How does a small helical protein hold on to a surface where greasy side chains lie among acidic ones and exposed backbone groups? It has to cover the nonpolar parts without leaving the polar ones cut off from both water and a partner. That is the problem posed by this site, a stretch of strands, loops and short helical segments on a YCII-related domain-containing protein from Corynebacterium.

Target sequence: MKHYVRIHYQVPELGGELLNIAELEEINSERCTMVRMIELDPEETITGVFVDGRVIGQANEPMPAVPHPDSYDAIEGITAVKLTRMEFEGLWGEAKVKFPEIG

Starting minibinder: SKRFAWVYKQFIIILLKVFKRRLNDKQREMLKKFIDEKLAPESAELLVNAVDAVMDGKDPNPYFEEIGKSEKVLKDSLNALKEFHKRYLN

Predicted complex (target, then binder):
Amino acid sequence: MKHYVRIHYQVPELGGELLNIAELEEINSERCTMVRMIELDPEETITGVFVDGRVIGQANEPMPAVPHPDSYDAIEGITAVKLTRMEFEGLWGEAKVKFPEIG
Amino acid sequence: SKRFAWVYKQFIIILLKVFKRRLNDKQREMLKKFIDEKLAPESAELLVNAVDAVMDGKDPNPYFEEIGKSEKVLKDSLNALKEFHKRYLN
């Protein structure tokens, strides 16, 4: 089962933030694998991606397993919004234009 | 506990991007000295290397992979960076 999620990380006292658009493959009710990820800067410009176990552009390599997205809203400093597959693929299409090496 | 390691790593990355935008060369050296004073030598070396990689536009991921093996190292690293920000950039 796949989940598509927009993850906004904030460090409130410092004004820093990061935005990830993630495709997750469910391992179980508690954990997922990061399959693809798009990293955005605070102005929502695509800076890099994660795909096929590697980073292209300027993106932070995700951990191999992450918590299930049902738990994200309980974590301080994280805001998550569920996406449809169509919404993810639209952004992925934009990423492929910017980084042709995705294929 | 593994969910906290994930969160700590993401916040460290955010703070280093803030520092890249805000620190001059003198403050960068102050940050590295502060890290050396606050963390155990092996952990300090990893975090200083990650700082230098981010500041120089190089790939910090190998250093974060090593830091990420220990939730304690991640937490201590995050706390050191937050303390530096509070003390010198507030």
């Amino acid at each position: 089962m796949k989940h598509y999620v927009r993850i906004h990380y904030q460090v409130p006292e410092l004004g820093g933030e990061l935005l990830n658009i993630a495709e997750l493959e469910e391992i179980n009710s508690e954990r997922c694998t990061m399959v693809r990820m798009i990293e955005l800067d605070p102005e929502e410009t695509i800076t890099g991606v994660f795909v096929d176990g590697r980073v292209i552009g300027q993106a932070n390599e995700p951990m191999p397993a992450v918590p299930h997205p049902d738990s994200y809203d309980a974590i301080e400093g994280i805001t998550a919004v569920k996406l449809t597959r169509m919404e993810f693929e639209g952004l992925w299409g934009e990423a492929k234009v910017k980084f042709p090496e995705i294929g | 506990s593994k969910r906290f390691a994930w969160v700590y790593k993401q916040f460290i990355i955010i703070l280093l991007k803030v520092f890249k935008r805000r620190l001059n060369d003198k403050q960068r050296e102050m940050l590295k000295k502060f890290i050396d004073e606050k963390l155990a030598p092996e952990s300090a070396e990893l975090l200083v290397n990650a700082v230098d990689a981010v500041m120089d536009g190089k790939d910090p991921n190998p250093y974060f992979e090593e830091i990420g093996k220990s939730e304690k190292v991640l937490k201590d690293s995050l706390n050191a960076l937050k303390e530096f920000h509070k003390r010198y950039l507030n």

Every structure and binding outcome here comes from prediction, and none has been measured. Each step makes one mutation in the parent sequence, meaning the best design up to that point.

Step 1. If I14R, in the binder's first helix, were the only difference from the parent sequence, would binding remain the same?

Prediction: No, it would decrease sharply. Binder I14 nestles against target Y9, V11, G16, E17 and L18, whereas the arginine variant has no reliable placement. A long, charged side chain probably cannot settle into this largely nonpolar patch. Isoleucine stays.

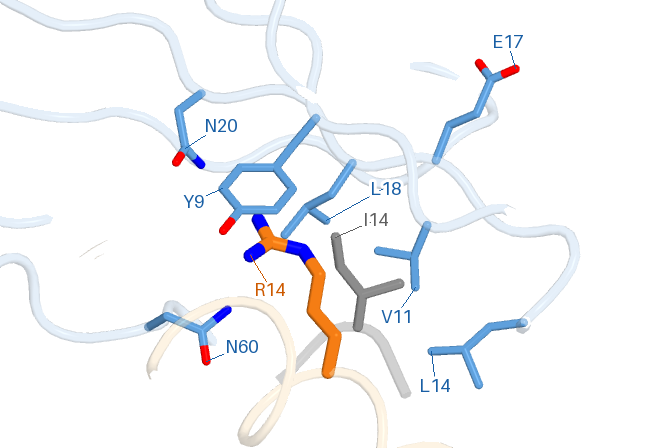
I14R beside target Y9, V11, E17 and L18, with the old side chain gray, the new one orange and target residues blue. Each close-up shows one of several predicted models, with close polar atoms joined by dashes; the discussion ignores those that don't recur across predictions.

Step 2. In brief, what is the expected effect of A5R on binding?

Prediction: Essentially none. Alanine and arginine at this helix 1 position both only graze target M63, which suggests that the side chain has room to grow but little to hold. The parent sequence is unchanged.

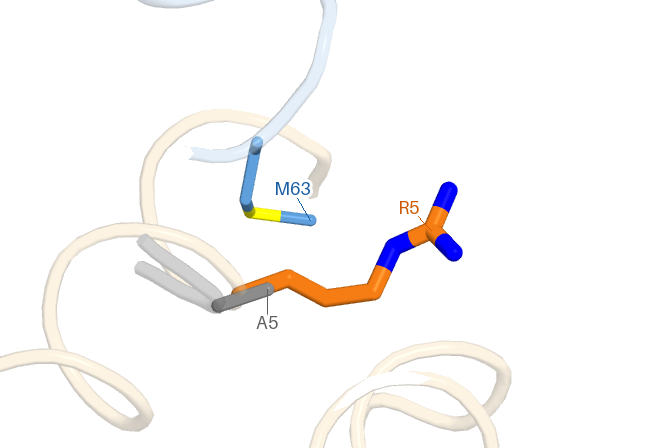
A5R near target M63.

Step 3. What does L15E do to binding?

Prediction: It greatly weakens modelled binding. Binder L15, in helix 1, rests against target L14, and with glutamate there the complex cannot be modelled with confidence. The likely cost is trading a hydrophobic contact for a negative charge beside a leucine, on an already acidic target. The mutation is dropped.

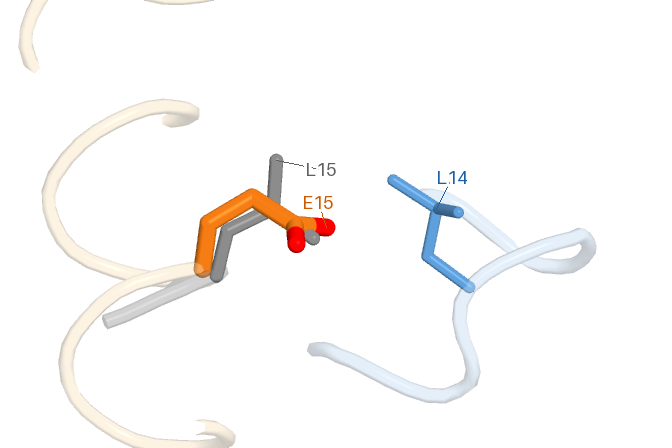
L15E next to target L14.

Step 4. Is K9H harmful or helpful to the complex with the target?

Prediction: Neither; it is roughly neutral. Binder K9, in helix 1, hydrogen-bonds to the backbone of target E61, while histidine leans on target M63 instead. Elsewhere, binder R21 gains a hydrogen bond to the backbone of target G15. The gains may simply offset the loss, and lysine is retained.

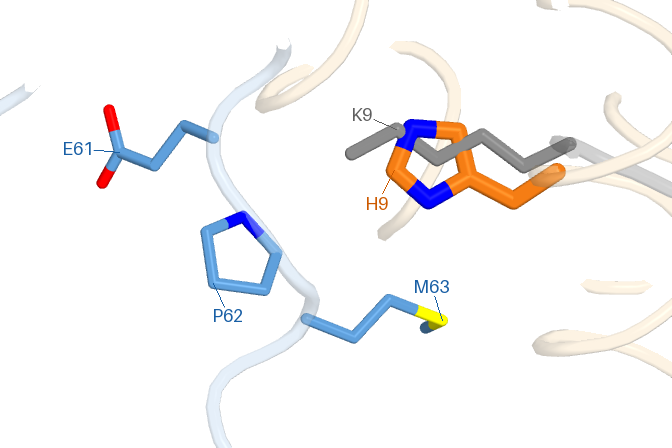
K9H with target E61, P62 and M63.

Step 5. Suppose H85F were introduced into the binder's fifth helix. What would happen to binding?

Prediction: Probably little change at all. Either ring lies against target L14, so the more hydrophobic one seems to add little. Binder K2 also ceases to sit near the like charge of target R31, with no evident net benefit. The parent sequence keeps H85.

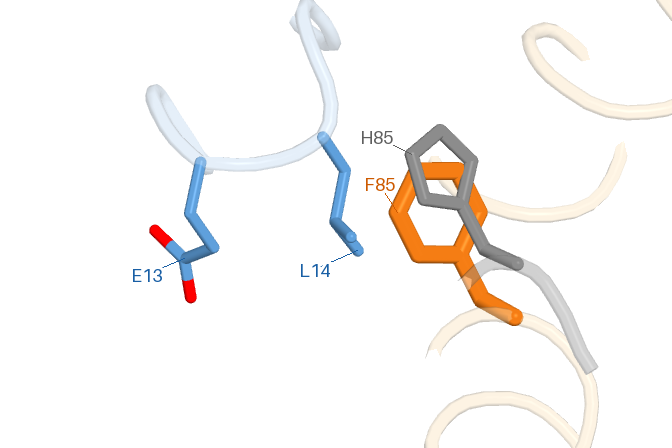
H85F beside target E13 and L14.

Step 6. Does W6I improve binding, or is it a liability?

Prediction: It is expected to be a serious liability. From helix 1, binder W6 spreads across target Y9, M63, V66, P67, Y72 and I78. With isoleucine, no dependable arrangement of the complex emerges. A small branched side chain presumably cannot fill the space that the broad indole ring covers, and tryptophan stays.

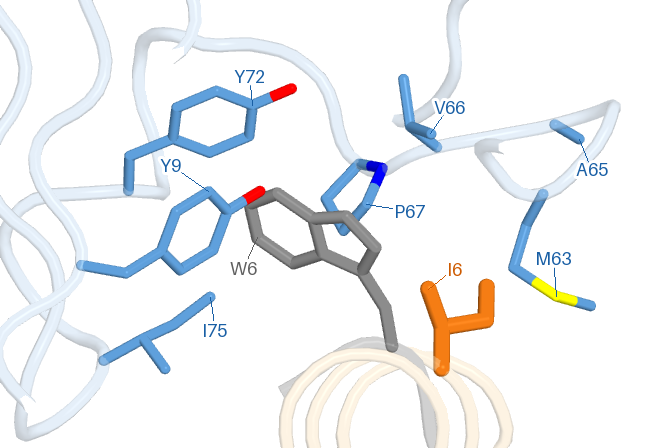
W6I among target Y9, M63, V66, P67 and Y72.

Step 7. If I14Y were the only change to the parent sequence, would binding remain the same?

Prediction: No, it would be expected to fall steeply. Isoleucine's fit against the target strands around V11 and L18 gives way to an uncertain binding mode. Since uncharged tyrosine fares badly as arginine does, the patch appears to need a compact nonpolar side chain. Binder I14 is kept.

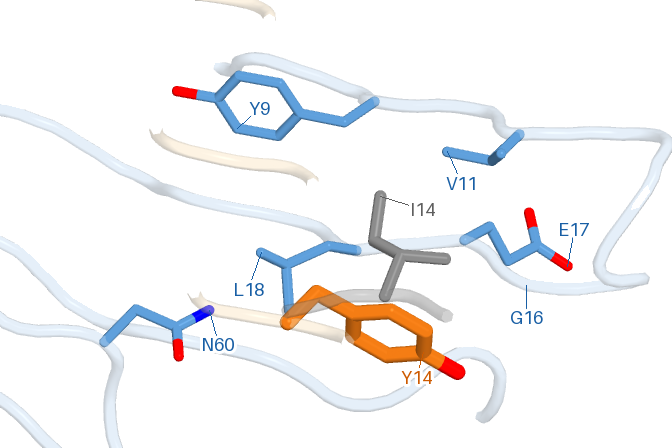
I14Y against target Y9, V11, G16, E17 and L18.

Step 8. What effect should K17H have on binding?

Prediction: It is expected to diminish binding. Binder K17, in helix 1, forms a salt bridge with target E39, and the histidine variant cannot be placed reliably. Histidine is shorter and mostly uncharged at neutral pH, so it is probably a poor partner for that carboxylate. Lysine remains.

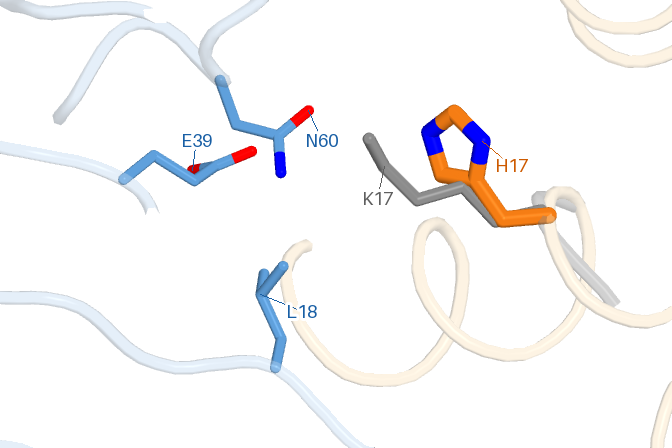
K17H near target L18, E39 and N60.

Step 9. What does L15Y do to binding?

Prediction: It greatly strengthens modelled binding. Leucine reaches only target L14, but tyrosine lies against both L14 and V11. Along the same helix, binder W6 gains a hydrogen bond to target Y9, binder V7 meets target I78, and binder F11 meets target Y9. The ring plausibly covers more nonpolar surface and helps seat the whole helix. L15Y joins the parent sequence.

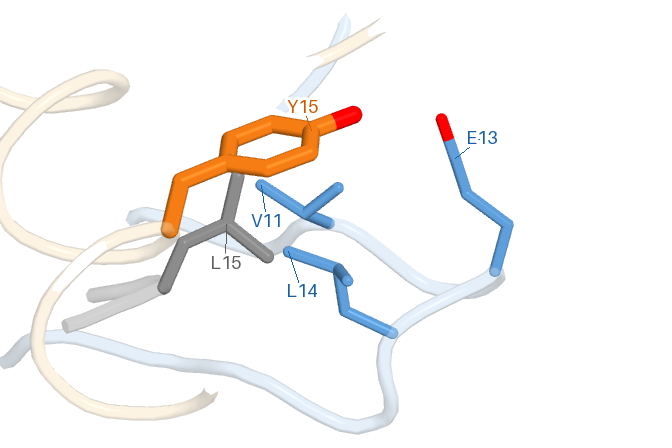
L15Y with target V11, E13 and L14.

Step 10. Is R3I, near the start of helix 1, harmful or helpful to the complex?

Prediction: Neither; it is about neutral. In the current parent sequence R3 only brushes target P67, while isoleucine sits firmly on it, and binder K17 picks up target L18. However, binder W6 loses its contact with target I7 and its hydrogen bond to target Y9, and binder V7 leaves target I78. These shifts may cancel out. The mutation is not carried forward.

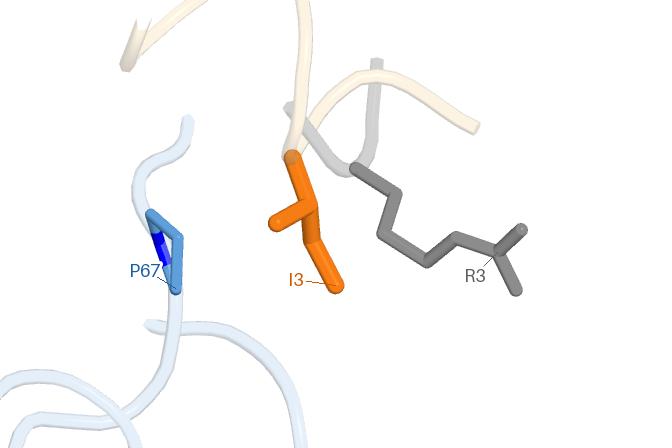
R3I beside target P67.

Step 11. Suppose Y15W were introduced into the binder. What would happen to its binding?

Prediction: It would probably weaken a great deal. Tryptophan touches target V11 and L14 just as tyrosine does, so the local contacts do not explain the drop. Farther off, binder W6, V7 and F11 lose their contacts with target I7, I78 and Y9, respectively. Perhaps the larger ring nudges the helix out of its seat. Tyrosine stays.

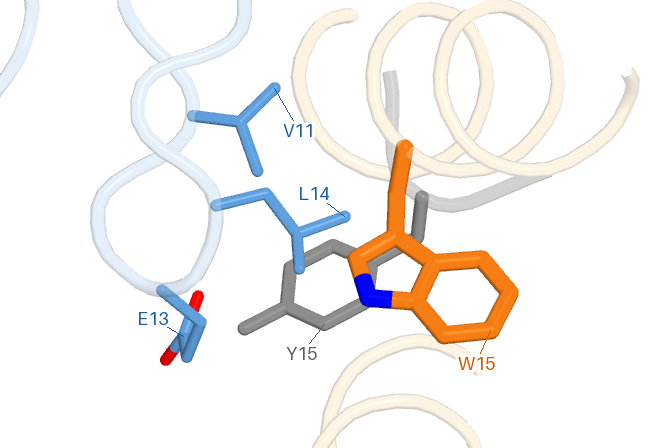
Y15W with target V11, E13 and L14.

Step 12. Does N61L, in the binder's fourth helix, improve binding, or is it a liability?

Prediction: It is a major liability for computed binding. Binder N61 rests on target E61 and hydrogen-bonds to its backbone, whereas the leucine variant yields no trustworthy model of the complex. Leucine is similar in size but its side chain cannot hydrogen-bond, which suggests that the polar amide matters. Asparagine is retained.

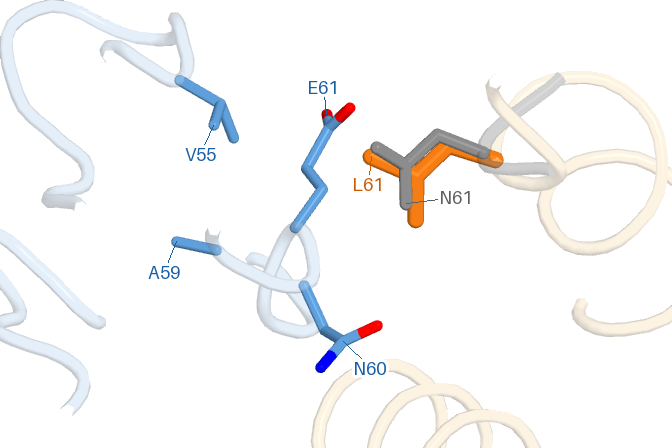
N61L, laid onto the parent's pose, near target V55, A59, N60 and E61.

Step 13. If K2L were the only difference from the parent sequence, would binding remain the same?

Prediction: No, it would be expected to increase. Binder K2, at the start of helix 1, has no lasting contact in this parent, while leucine settles against target R31, A65, V66 and P67. Binder R3 and W6 gain contact with target I75, and binder K17 with target L18. In exchange, binder W6 gives up target I7 and its hydrogen bond to target Y9, and binder V7 gives up target I78.

Added packing is a likelier cause than relief of repulsion, since the lysine is already clear of target R31 after step 9. K2L is carried forward alongside L15Y.

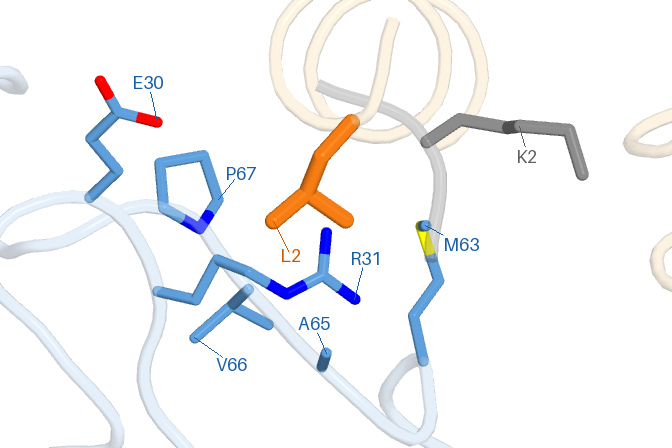
K2L among target R31, A65, V66 and P67.

Step 14. Briefly, what is the expected effect of E65R, in helix 4, on binding?

Prediction: It is expected to enhance binding. Binder E65 has no stable partner on the target, but arginine forms a salt bridge with target E61. Nearby, binder N61 adds a hydrogen bond to the backbone of target A59. These gains apparently outweigh the loss of binder Q10's hydrogen bond to target Y9 and binder F11's contact with target I78. E65R enters the parent sequence.

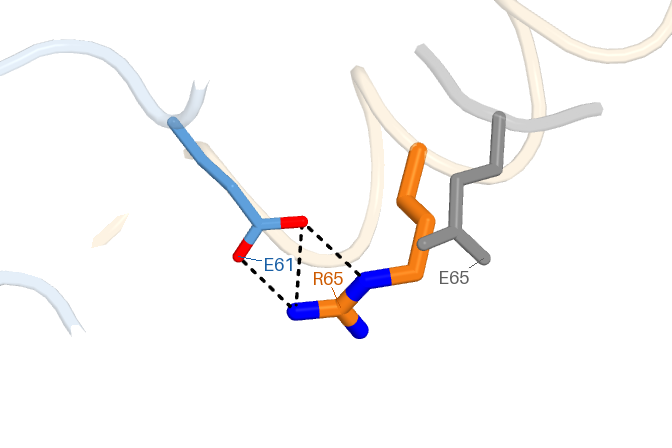
E65R near target E61.

Step 15. What does K9R do to binding?

Prediction: Nothing notable; modelled binding holds steady. In this background, lysine and arginine both hydrogen-bond to the backbone of target E61 and lie against target M63, so one long cation seems to stand in for the other. Binder N61 loses its hydrogen bond to target A59 at no clear cost. The parent sequence keeps K9.

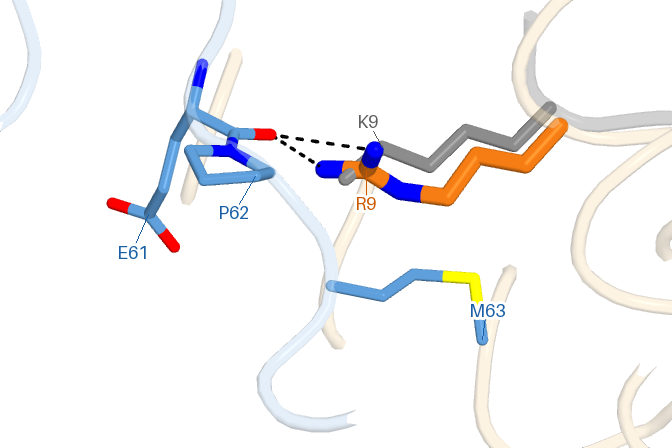
K9R with target E61, P62 and M63.

Step 16. Is W6F harmful or helpful to the complex with the target?

Prediction: Harmful. Phenylalanine keeps tryptophan's contacts with target Y9, V66, P67, Y72 and I78 but no longer reaches M63 or I75. Binder R22 also loses a hydrogen bond to the backbone of target L14. Taken with W6I, this suggests that a smaller aromatic ring does only part of the job and that the indole's full breadth matters. Tryptophan stays.

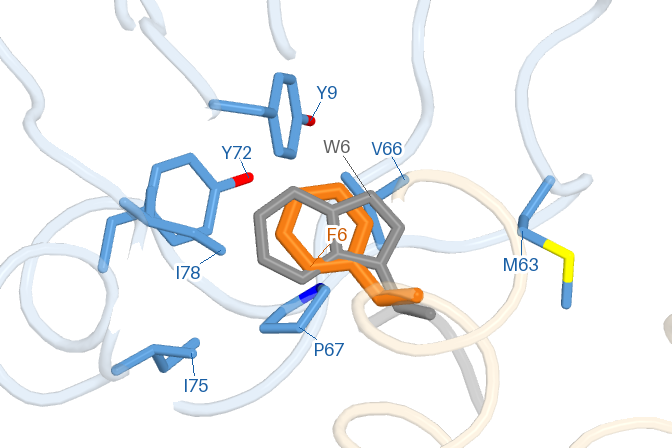
W6F among target Y9, M63, V66, P67, Y72, I75 and I78.

The best design overall comes from step 14. It carries K2L, L15Y and E65R, has a confidently modelled interface, and is predicted to bind far better than the starting minibinder.

Final sequence: SLRFAWVYKQFIIIYLKVFKRRLNDKQREMLKKFIDEKLAPESAELLVNAVDAVMDGKDPNPYFREIGKSEKVLKDSLNALKEFHKRYLN

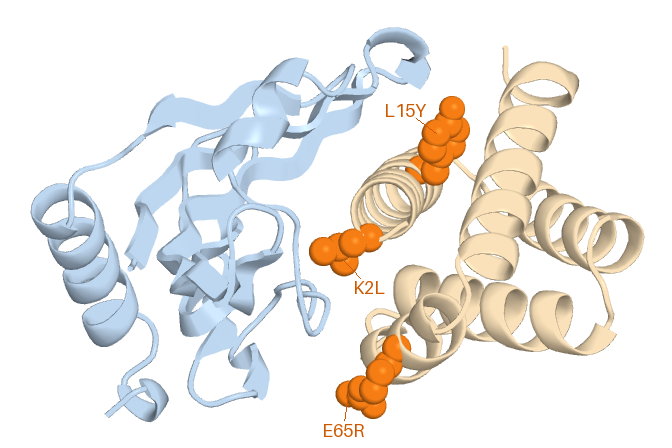
The whole final complex, with the target pale blue, the binder pale orange and the side chains that differ from the start as orange spheres.

What, then, does this target want from a binder? The predictions favor a first helix whose hydrophobic side chains are closely matched in size to the surface. That means tryptophan at binder position 6 for the patch around target Y9, M63 and Y72, and compact isoleucine at 14 against the target strands. Tyrosine at 15 spans target V11 and L14, while leucine at 2 extends the packing onto the target loop from A65 to P67.

Around that core, the predictions favor specific polar partners: asparagine at binder position 61 for the backbone of target A59 and E61, and arginine at 65 for the charge of target E61. Lysine is preferred to histidine at binder position 17, although it pairs with target E39 at the start and rests on target L18 in the final model. Binder positions 3, 5, 9 and 85 tolerate the substitutions tried without gaining from them.

On the binder, the predictions argue against shrinking W6, putting a bulky or charged residue at 14, placing glutamate or tryptophan at 15, and replacing the hydrogen-bonding amide of N61 with a purely nonpolar side chain.